# Nanobody design against a bacterial DUF3467 domain-containing protein

Target, a DUF3467 domain-containing protein: MTTKNDDVSTDVKAGEGAVPPEAVASKIIWNDSNMTSKYANVSNVATTSDEVMFLFGTSTAWNSAQKDVVVNLSDRIIMTPSAAKRFQQVLTRTLEEYEKKFGQLD

Starting nanobody: QVQLVEYGGGSVQAGGYLRLSCVASGSIFPFDLMGWYRQAPGKERELVASIIRNGDTYYADSVKGRFTISRDNAKNTVYLQMNSLKPEDTAVYYCAANRGVLPGKIYWGQGTQVTVSS

Here is the predicted structure of the unmutated complex.
């Protein structure tokens, strides 16, 4: 009885372009050549049905019952809800690691 | 644990100048907003000037053009240069700081007296 595995040749008779999935590694290239930097000491988050919007800005006044606080918004960043959820997870993990090194934040 | 200590108060004649400084200690975390309040007897404490970590500033209308706020982040120190002083500037000056603007705890110094005589 002949076996049906004579086509299971694991040798390299496959074309030179055939690469096992685990042998191909891709990496993330973080290109920052057009990136700018902003300082923010205020943030807020709003949503629509399809989007999560992060608002960033600055205030030079403390939150006080005596005066309105003006926030000067500089950036709105918009994500899908799924991307925003992943951002939340990465931020949480990063701050947990920060606290392990430097002490608990308020 | 967090302490703010003011320096540089005193008495001066109208038209004179003083330079206040405030050194913050007892925190390994950066301060964000630093600044100065003042309180004259019988009056409410008022914000005089403030500066956030990136250098952006605020001044009350009554001091614009006469007072300059600055900071040294490496030393956790904020300064107030007070020029062209008027008797109306007489008050106890308090250093204030926080590590986050909203919401955030405000840390206060004990205050330093500034007296401007006519």
């Amino acid at each position: 009885m002949t076996t049906k595995n004579d086509d299971v040749s694991t040798d390299v008779k496959a074309g030179e372009g055939a690469v096992p999935p685990e042998a191909v590694a891709s990496k993330i290239i973080w290109n920052d050549s057009n990136m700018t930097s902003k300082y923010a000491n205020v943030s807020n988050v709003a949503t629509t049905s399809d989007e999560v919007m992060f608002l960033f800005g600055t205030s030079t006044a403390w939150n006080s019952a005596q005066k309105d606080v003006v926030v000067n918004l500089s950036d709105r960043i918009i994500m899908t809800p799924s991307a925003a959820k992943r951002f939340q997870q990465v931020l949480t993990r990063t701050l947990e690691e920060y606290e392990k090194k430097f002490g608990q934040l308020d | 644990q967090v302490q703010l200590v003011e320096y540089g108060g005193g008495s001066v004649q109208a038209g004179g100048y003083l330079r206040l400084s405030c050194v913050a200690s007892g925190s390994i975390f950066p301060f964000d907003l630093m600044g100065w309040y003042r309180q004259a007897p019988g009056k409410e404490r008022e914000l005089v000037a403030s500066i956030i970590r990136n250098g952006d500033t605020y001044y009350a209308d009554s001091v614009k053009g006469r007072f300059t706020i600055s900071r040294d982040n490496a030393k956790n120190t904020v300064y107030l240069q007070m020029n062209s002083l008027k008797p109306e500037d007489t008050a106890v000056y308090y250093c204030a700081a926080n590590r986050g603007v909203l919401p955030g705890k405000i840390y206060w110094g004990q205050g330093t007296q500034v007296t401007v005589s006519s």

The target site comprises a loop around Trp62, strand residues Asn41, Val42 and Thr58, nearby Tyr39, and a patch formed by helical Tyr98 and Phe102 with loop residue Leu105. The nanobody meets it with all three CDRs and with framework residues Tyr37 and Leu47. Numbering is sequential along each chain, not by an antibody scheme.

All structures and binding changes here are computational predictions rather than observations. Each trial edits the current lead, initially the starting nanobody, and its edits are dropped unless it replaces that lead.

## Trial 1: F29Y, L33Y, N54L

In CDR1, Phe29 rests on the target's Tyr98 and residues 102–105, and Leu33 on target Thr60, Ala61 and Trp62. CDR2's Asn54 touches target Tyr39. The edits are predicted to destabilize the complex severely. No reliable pose emerges, so contacts cannot show which is responsible.

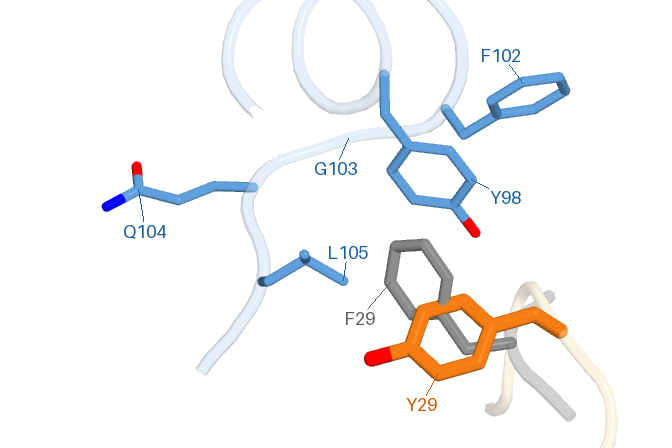
F29Y near target Tyr98, Phe102 and Leu105, with the old side chain gray, the new one orange and target residues blue. The close-ups each come from a single predicted structure, whose polar contacts are dashed; the text counts only contacts that most of the models share.

## Trial 2: F29G, L33I, I52A

Phe29 and Leu33 change again, along with CDR2's Ile52, which lies against target Tyr39, Thr58 and Thr60. Computed binding goes down, and the nanobody's placement is uncertain. Glycine and alanine plausibly remove too much nonpolar surface.

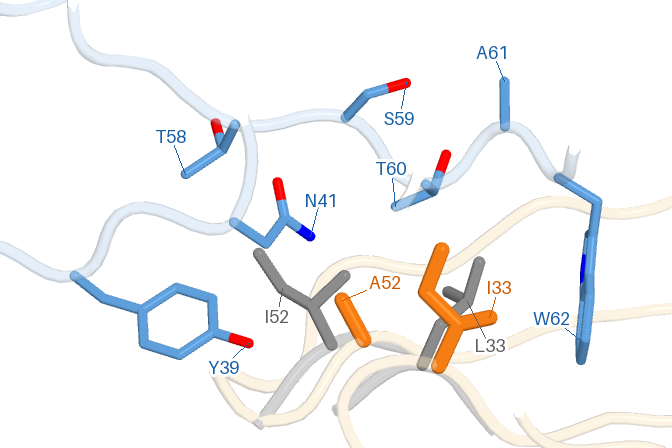
L33I and I52A beside target Tyr39, Thr58, Thr60 and Trp62.

## Trial 3: I52W, A96L

Two side chains grow: Ile52, beside target Tyr39, Thr58 and Thr60, and CDR3's Ala96, against target Trp62. The predicted effect is strongly negative. There is no dependable pose, though crowding at either position is possible.

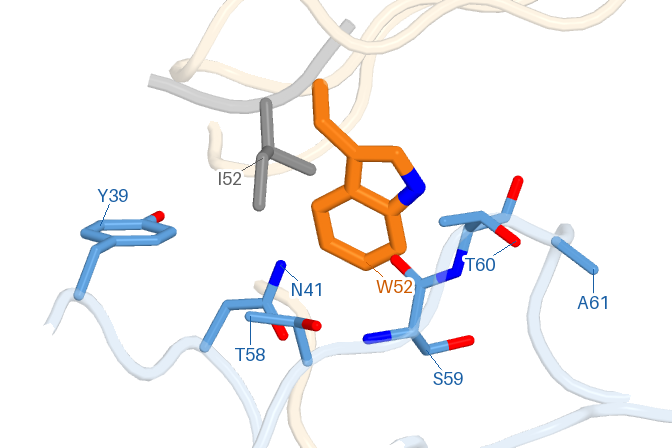
I52W near target Tyr39, Thr58 and Thr60.

## Trial 4: V101Y, G104K

In CDR3, Val101 touches the target's Asn41 and Val42, while Gly104 has no lasting contact. The pair is expected to enhance affinity and becomes the current lead.

Tyr101 keeps both contacts and reaches target Ser59 and Ala61, whereas Lys104 only grazes target Asp106. The binder's Ser50 moves its hydrogen bond from the Thr60 backbone to Trp62, and its Tyr58 meets Thr60, while Leu33 leaves Ala61. The ring's wider coverage may help, but neither edit is tested alone.

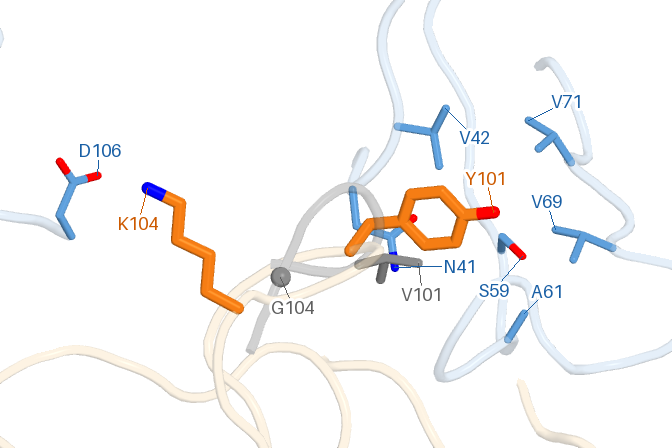
V101Y and G104K with target Asn41, Val42, Ser59, Ala61 and Asp106.

## Trial 5: S50E, Y101A

CDR2's Ser50 hydrogen-bonds to target Trp62, and Tyr101 spans target Asn41, Val42, Ser59 and Ala61. The modelled interface deteriorates sharply, leaving no trustworthy pose. Burying a charge beside the tryptophan and removing the tyrosine ring could both be costly.

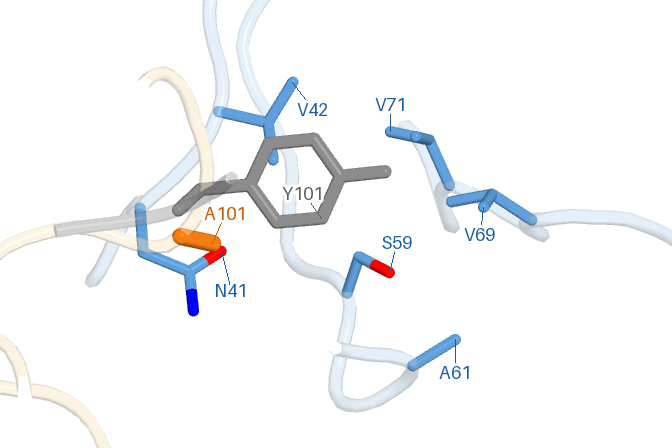
Y101A near target Asn41, Val42, Ser59 and Ala61.

## Trial 6: A97E, Y101V

CDR3's Ala97 only brushes target Trp62, while Tyr101 covers the surface around target Val42 and Ser59. Computed binding goes down steeply, and the pose is unresolved. The starting design docks with Val101, which casts suspicion on the glutamate.

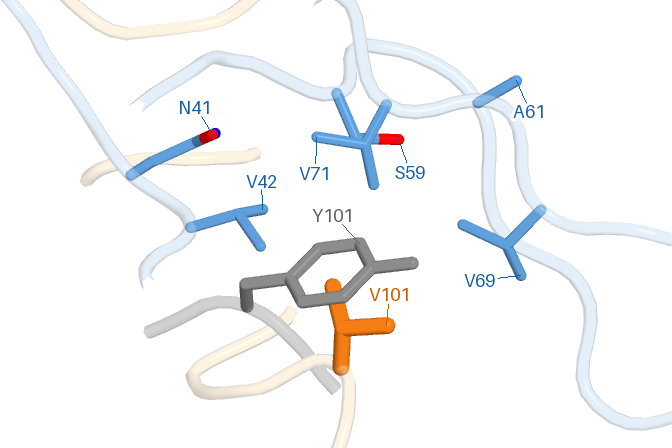
Y101V near target Asn41, Val42, Ser59 and Ala61.

## Trial 7: F29L, P103A

Phe29 sits against target Tyr98, Phe102, Gly103 and Leu105, and CDR3's Pro103 lightly touches target Trp62. The modelled interface improves, and both edits enter the current lead.

Leu29 retains Tyr98 and Leu105, and Ala103 skims target Asn63. The binder's Tyr101 gains target Val71 and its Leu102 gains Ala61 and Trp62, although its Tyr58 eases off Thr60. Leucine seems sufficient for the nonpolar patch, and losing proline may let CDR3 settle closer, but the two effects cannot be separated.

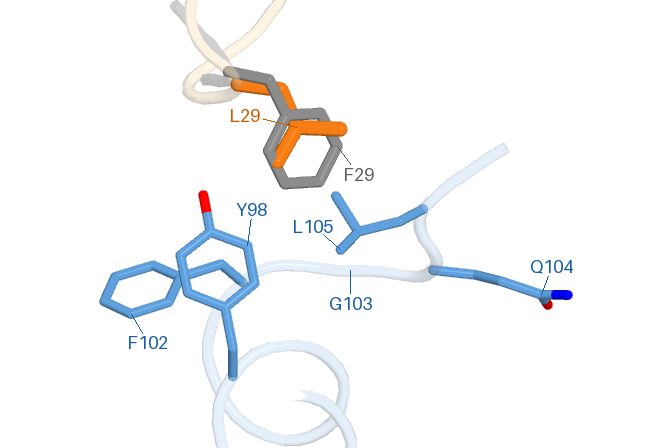
F29L beside target Tyr98, Phe102 and Leu105.

## Trial 8: N54F, Y58L, N98Y

The binder's Asn54 contacts target Tyr39, its Tyr58 grazes Thr60, and its Asn98, in CDR3, lies against Trp62. These edits are expected to reduce affinity greatly. With no credible pose, the cause is unclear, though a ring at 98 might crowd the tryptophan.

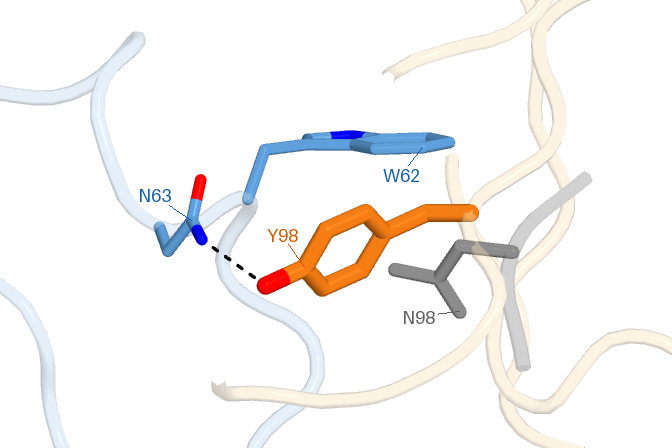
N98Y near target Trp62 and Asn63.

## Trial 9: D32N, L102F

CDR1's Asp32 hydrogen-bonds to target Tyr39 and Asn41. The binder's Leu102 nestles against target Ala61, Trp62 and Asn63, with a backbone hydrogen bond to the last. The predicted effect is negative and large.

Asn32 keeps both hydrogen bonds but no longer packs against Asn41. The binder's Phe102 only skims target Ser43 and Asn63, and Tyr101 loses Val71. The rigid ring may unseat CDR3, though losing the aspartate's charge could also matter.

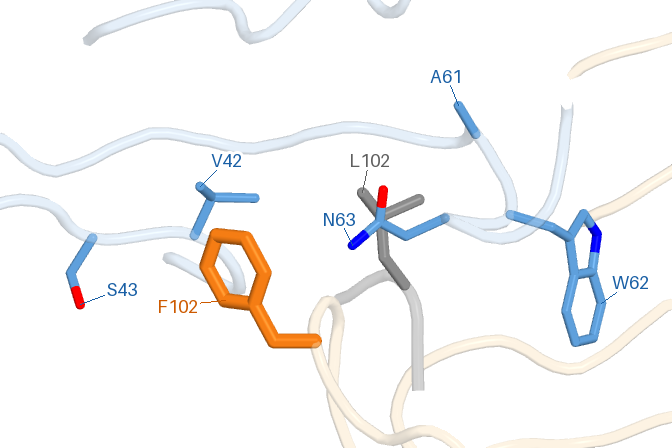
L102F beside target Ser43, Ala61, Trp62 and Asn63.

## Trial 10: I28Y, L33S, N54G

CDR1's Ile28 touches target Phe102, Leu33 touches Thr60 and Trp62, and Asn54 touches Tyr39. The set is predicted to stabilize the complex and becomes the current lead.

Tyr28 has no persistent contact, Ser33 keeps Trp62, and Gly54 barely reaches Tyr39. Elsewhere, the binder's Leu29 gains target Phe102, Leu47 gains Ala65 and Tyr58 gains Gln66, while Leu102 loses its backbone hydrogen bond. The edited positions themselves touch less, so any benefit may be indirect, with smaller side chains letting the nanobody reseat.

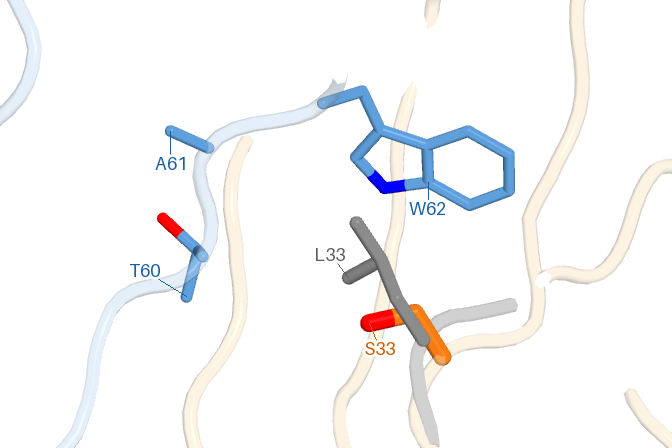
L33S beside target Thr60, Ala61 and Trp62.

## Trial 11: S33T, I52L, R53M

Ser33 adjoins target Trp62, Ile52 meets Tyr39, Thr58 and Thr60, and CDR2's Arg53 leans on Tyr39. Computed binding goes down.

All three replacements keep those partners. However, the binder's Leu47 loses target Ala65, Tyr101 loses Val71, and Tyr58 moves from Gln66 to Thr60. Small differences in shape may shift the whole nanobody.

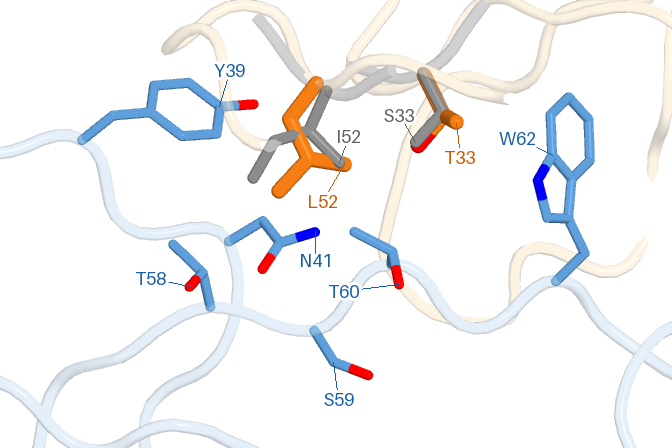
I52L and S33T with target Tyr39, Thr58, Thr60 and Trp62.

## Trial 12: A96P, L102I

The binder's Ala96 and Leu102 both contact target Trp62, and Leu102 also touches Ala61. A large destabilization of the complex is predicted.

Pro96 stays against Trp62, but Ile102 only brushes target Asn63. Ser50 loses its hydrogen bond and Tyr101 its Val71 contact. Proline and β-branched isoleucine both restrict the backbone, so either may distort CDR3.

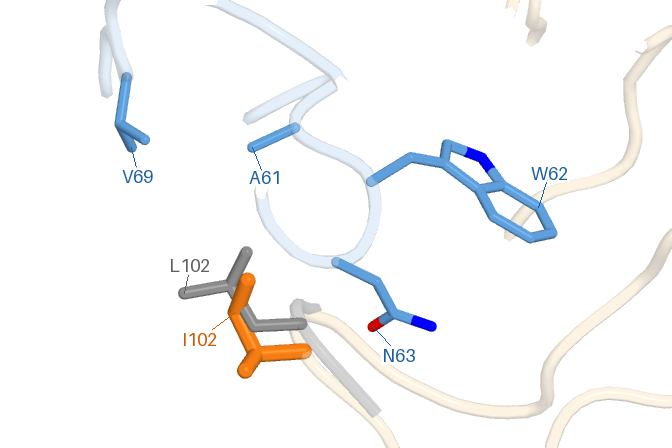
L102I near target Ala61, Trp62 and Asn63.

## Trial 13: D32W, N98F

Aromatic rings replace Asp32, which hydrogen-bonds to target Tyr39 and Asn41, and Asn98, which flanks target Trp62. The modelled interface deteriorates drastically, with no settled pose. Tryptophan cannot copy aspartate's hydrogen bonding, and either ring may be too bulky.

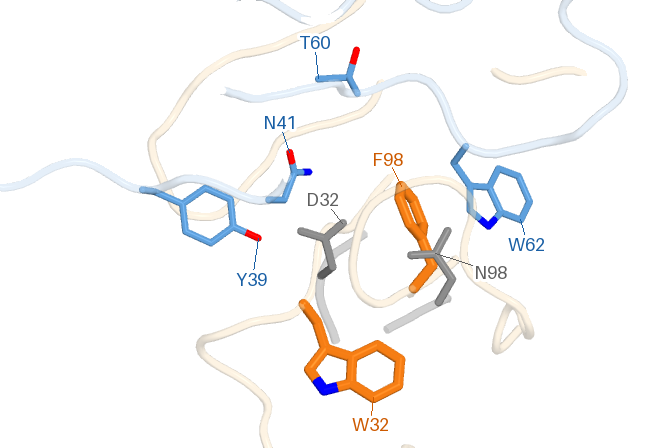
D32W and N98F near target Tyr39, Asn41 and Trp62.

## Trial 14: L29G, I52A

Leu29 covers target Tyr98, Phe102 and Leu105, while Ile52 covers Tyr39, Thr58 and Thr60. Trimming both is expected to reduce affinity substantially, and the docking is uncertain. As in trial 2, lost nonpolar packing is a likely cause.

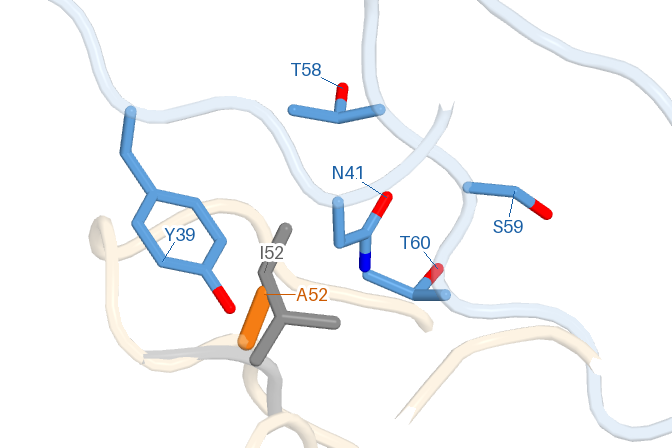
I52A near target Tyr39, Thr58 and Thr60.

## Trial 15: D32M, R53Y

Asp32 and Arg53 both engage target Tyr39, and Asp32 also hydrogen-bonds to Asn41. Computed binding goes down by a wide margin, and no convincing pose remains. Methionine is a poor partner for these polar groups, though Tyr53 may share the blame.

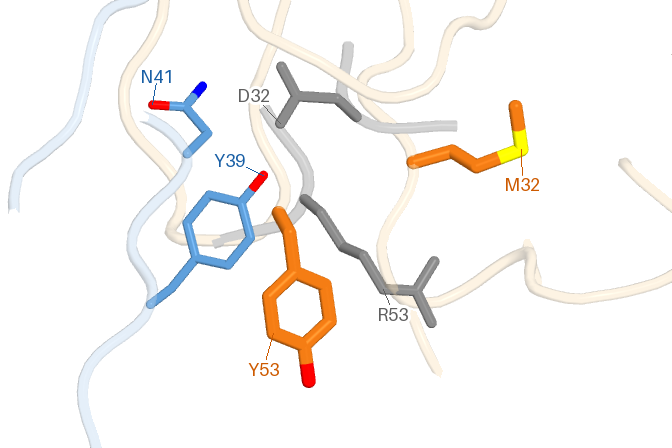
D32M and R53Y near target Tyr39 and Asn41.

## Trial 16: S50I, G54T

Ser50 packs against and hydrogen-bonds to target Trp62, while Gly54 hardly touches target Tyr39. The predicted effect is strongly negative.

Ile50 contacts Trp62 without the hydrogen bond, and Thr54 meets Tyr39. Meanwhile the binder's Leu47 loses Trp62, Ile52 loses Tyr39 and Tyr101 loses Val71. The added bulk appears to displace neighbouring contacts.

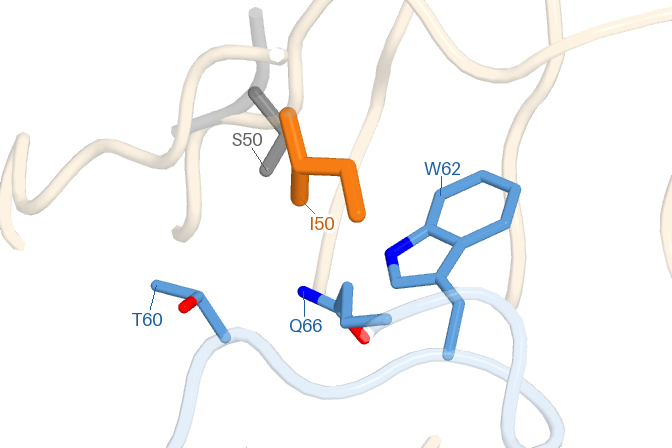
S50I beside target Thr60, Trp62 and Gln66.

## Trial 17: Y101V, A103P

Both edits restore starting residues. Tyr101 now lies on target Val42, Ser59, Val69 and Val71, and Ala103 skims Asn63. The reversal is predicted to destabilize the complex.

Val101 touches target Asn41, Val42, Ser59 and Ala61, and Pro103 meets Trp62. The binder's Leu102 trades Trp62 for Asn63, Val69 and a backbone hydrogen bond to Ala61, while Leu47 and Tyr58 lose Ala65 and Gln66. Valine's shorter reach and proline's stiffness may both contribute.

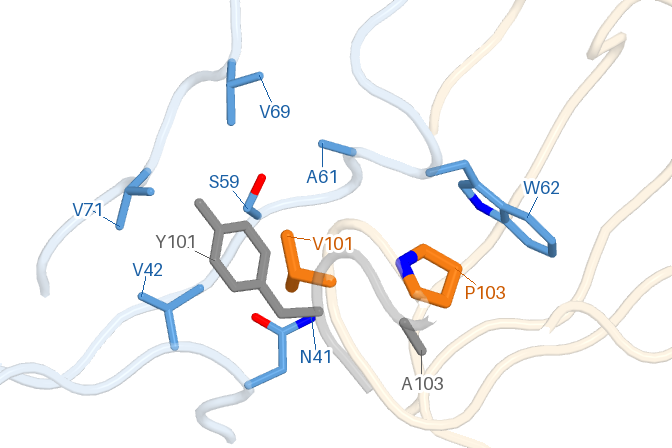
Y101V and A103P with target Val42, Trp62, Val69 and Val71.

## Trial 18: T57Y, Y101R

CDR2's Thr57 grazes target Thr60, and Tyr101 rests on Ser59 and the target's valines 42, 69 and 71. The modelled interface deteriorates greatly.

Tyr57 still only grazes Thr60, and Arg101 makes just glancing contacts. The binder's Leu29 loses target Phe102, and Leu47 loses Trp62 and Ala65. A flexible, charged side chain probably suits the valine-rich surface poorly, although Tyr57 may also play a part.

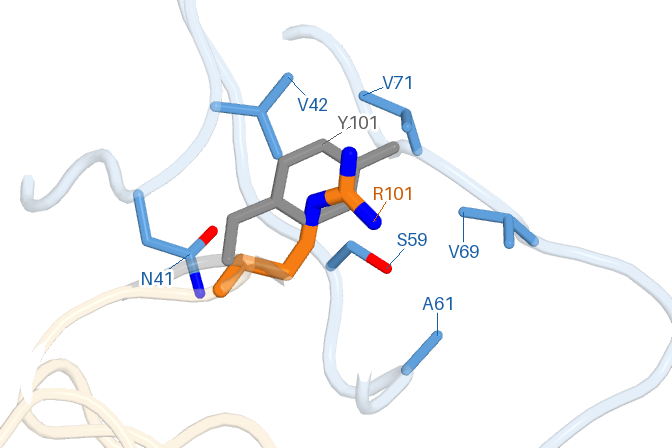
Y101R near target Val42, Ser59, Val69 and Val71.

## Final design

The best design comes from trial 10 and carries I28Y, F29L, L33S, N54G, V101Y, P103A and G104K. Its interface is modelled with confidence, and its predicted binding is far better than the starting nanobody's.

Final sequence: QVQLVEYGGGSVQAGGYLRLSCVASGSYLPFDSMGWYRQAPGKERELVASIIRGGDTYYADSVKGRFTISRDNAKNTVYLQMNSLKPEDTAVYYCAANRGYLAKKIYWGQGTQVTVSS

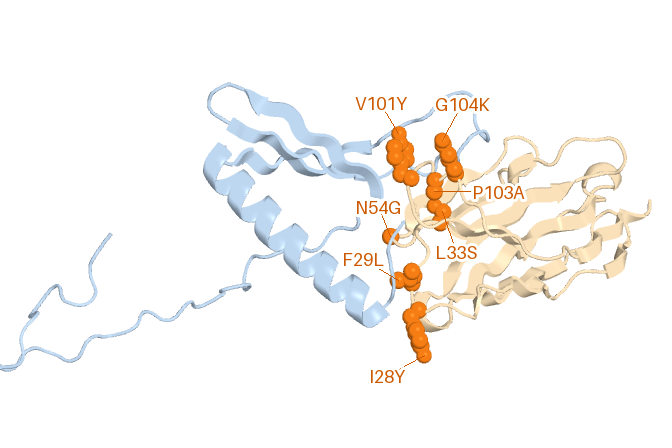
The final complex, with the target pale blue, the binder pale orange and side chains that differ from the start as orange spheres.

## What this target wants from a binder

Every trial combines edits, so preferences at single positions are inferences. The predictions favor enclosing the target's Trp62 with the binder's Ser33, Tyr37, Leu47, Ser50, Ala96, Asn98, Leu102 and Ile106. Small side chains suit 33, 50 and 96, with a hydrogen-bonding group at 50, and leucine is preferred to isoleucine or phenylalanine at 102.

They also favor tyrosine at binder position 101 over the target's valines, alongside alanine at 103, and a nonpolar side chain such as Leu29 on target Tyr98, Phe102 and Leu105. Around target Tyr39, the preferred arrangement is Asp32 hydrogen-bonding to it and to Asn41, with Ile52 and Arg53 packed alongside and glycine at 54. The binder's Asp56 adds a hydrogen bond to target Thr58.

The predictions argue against added bulk or negative charge around Trp62, nonpolar replacements for Asp32, stripping positions 29 and 52 together, and a small or charged residue at 101.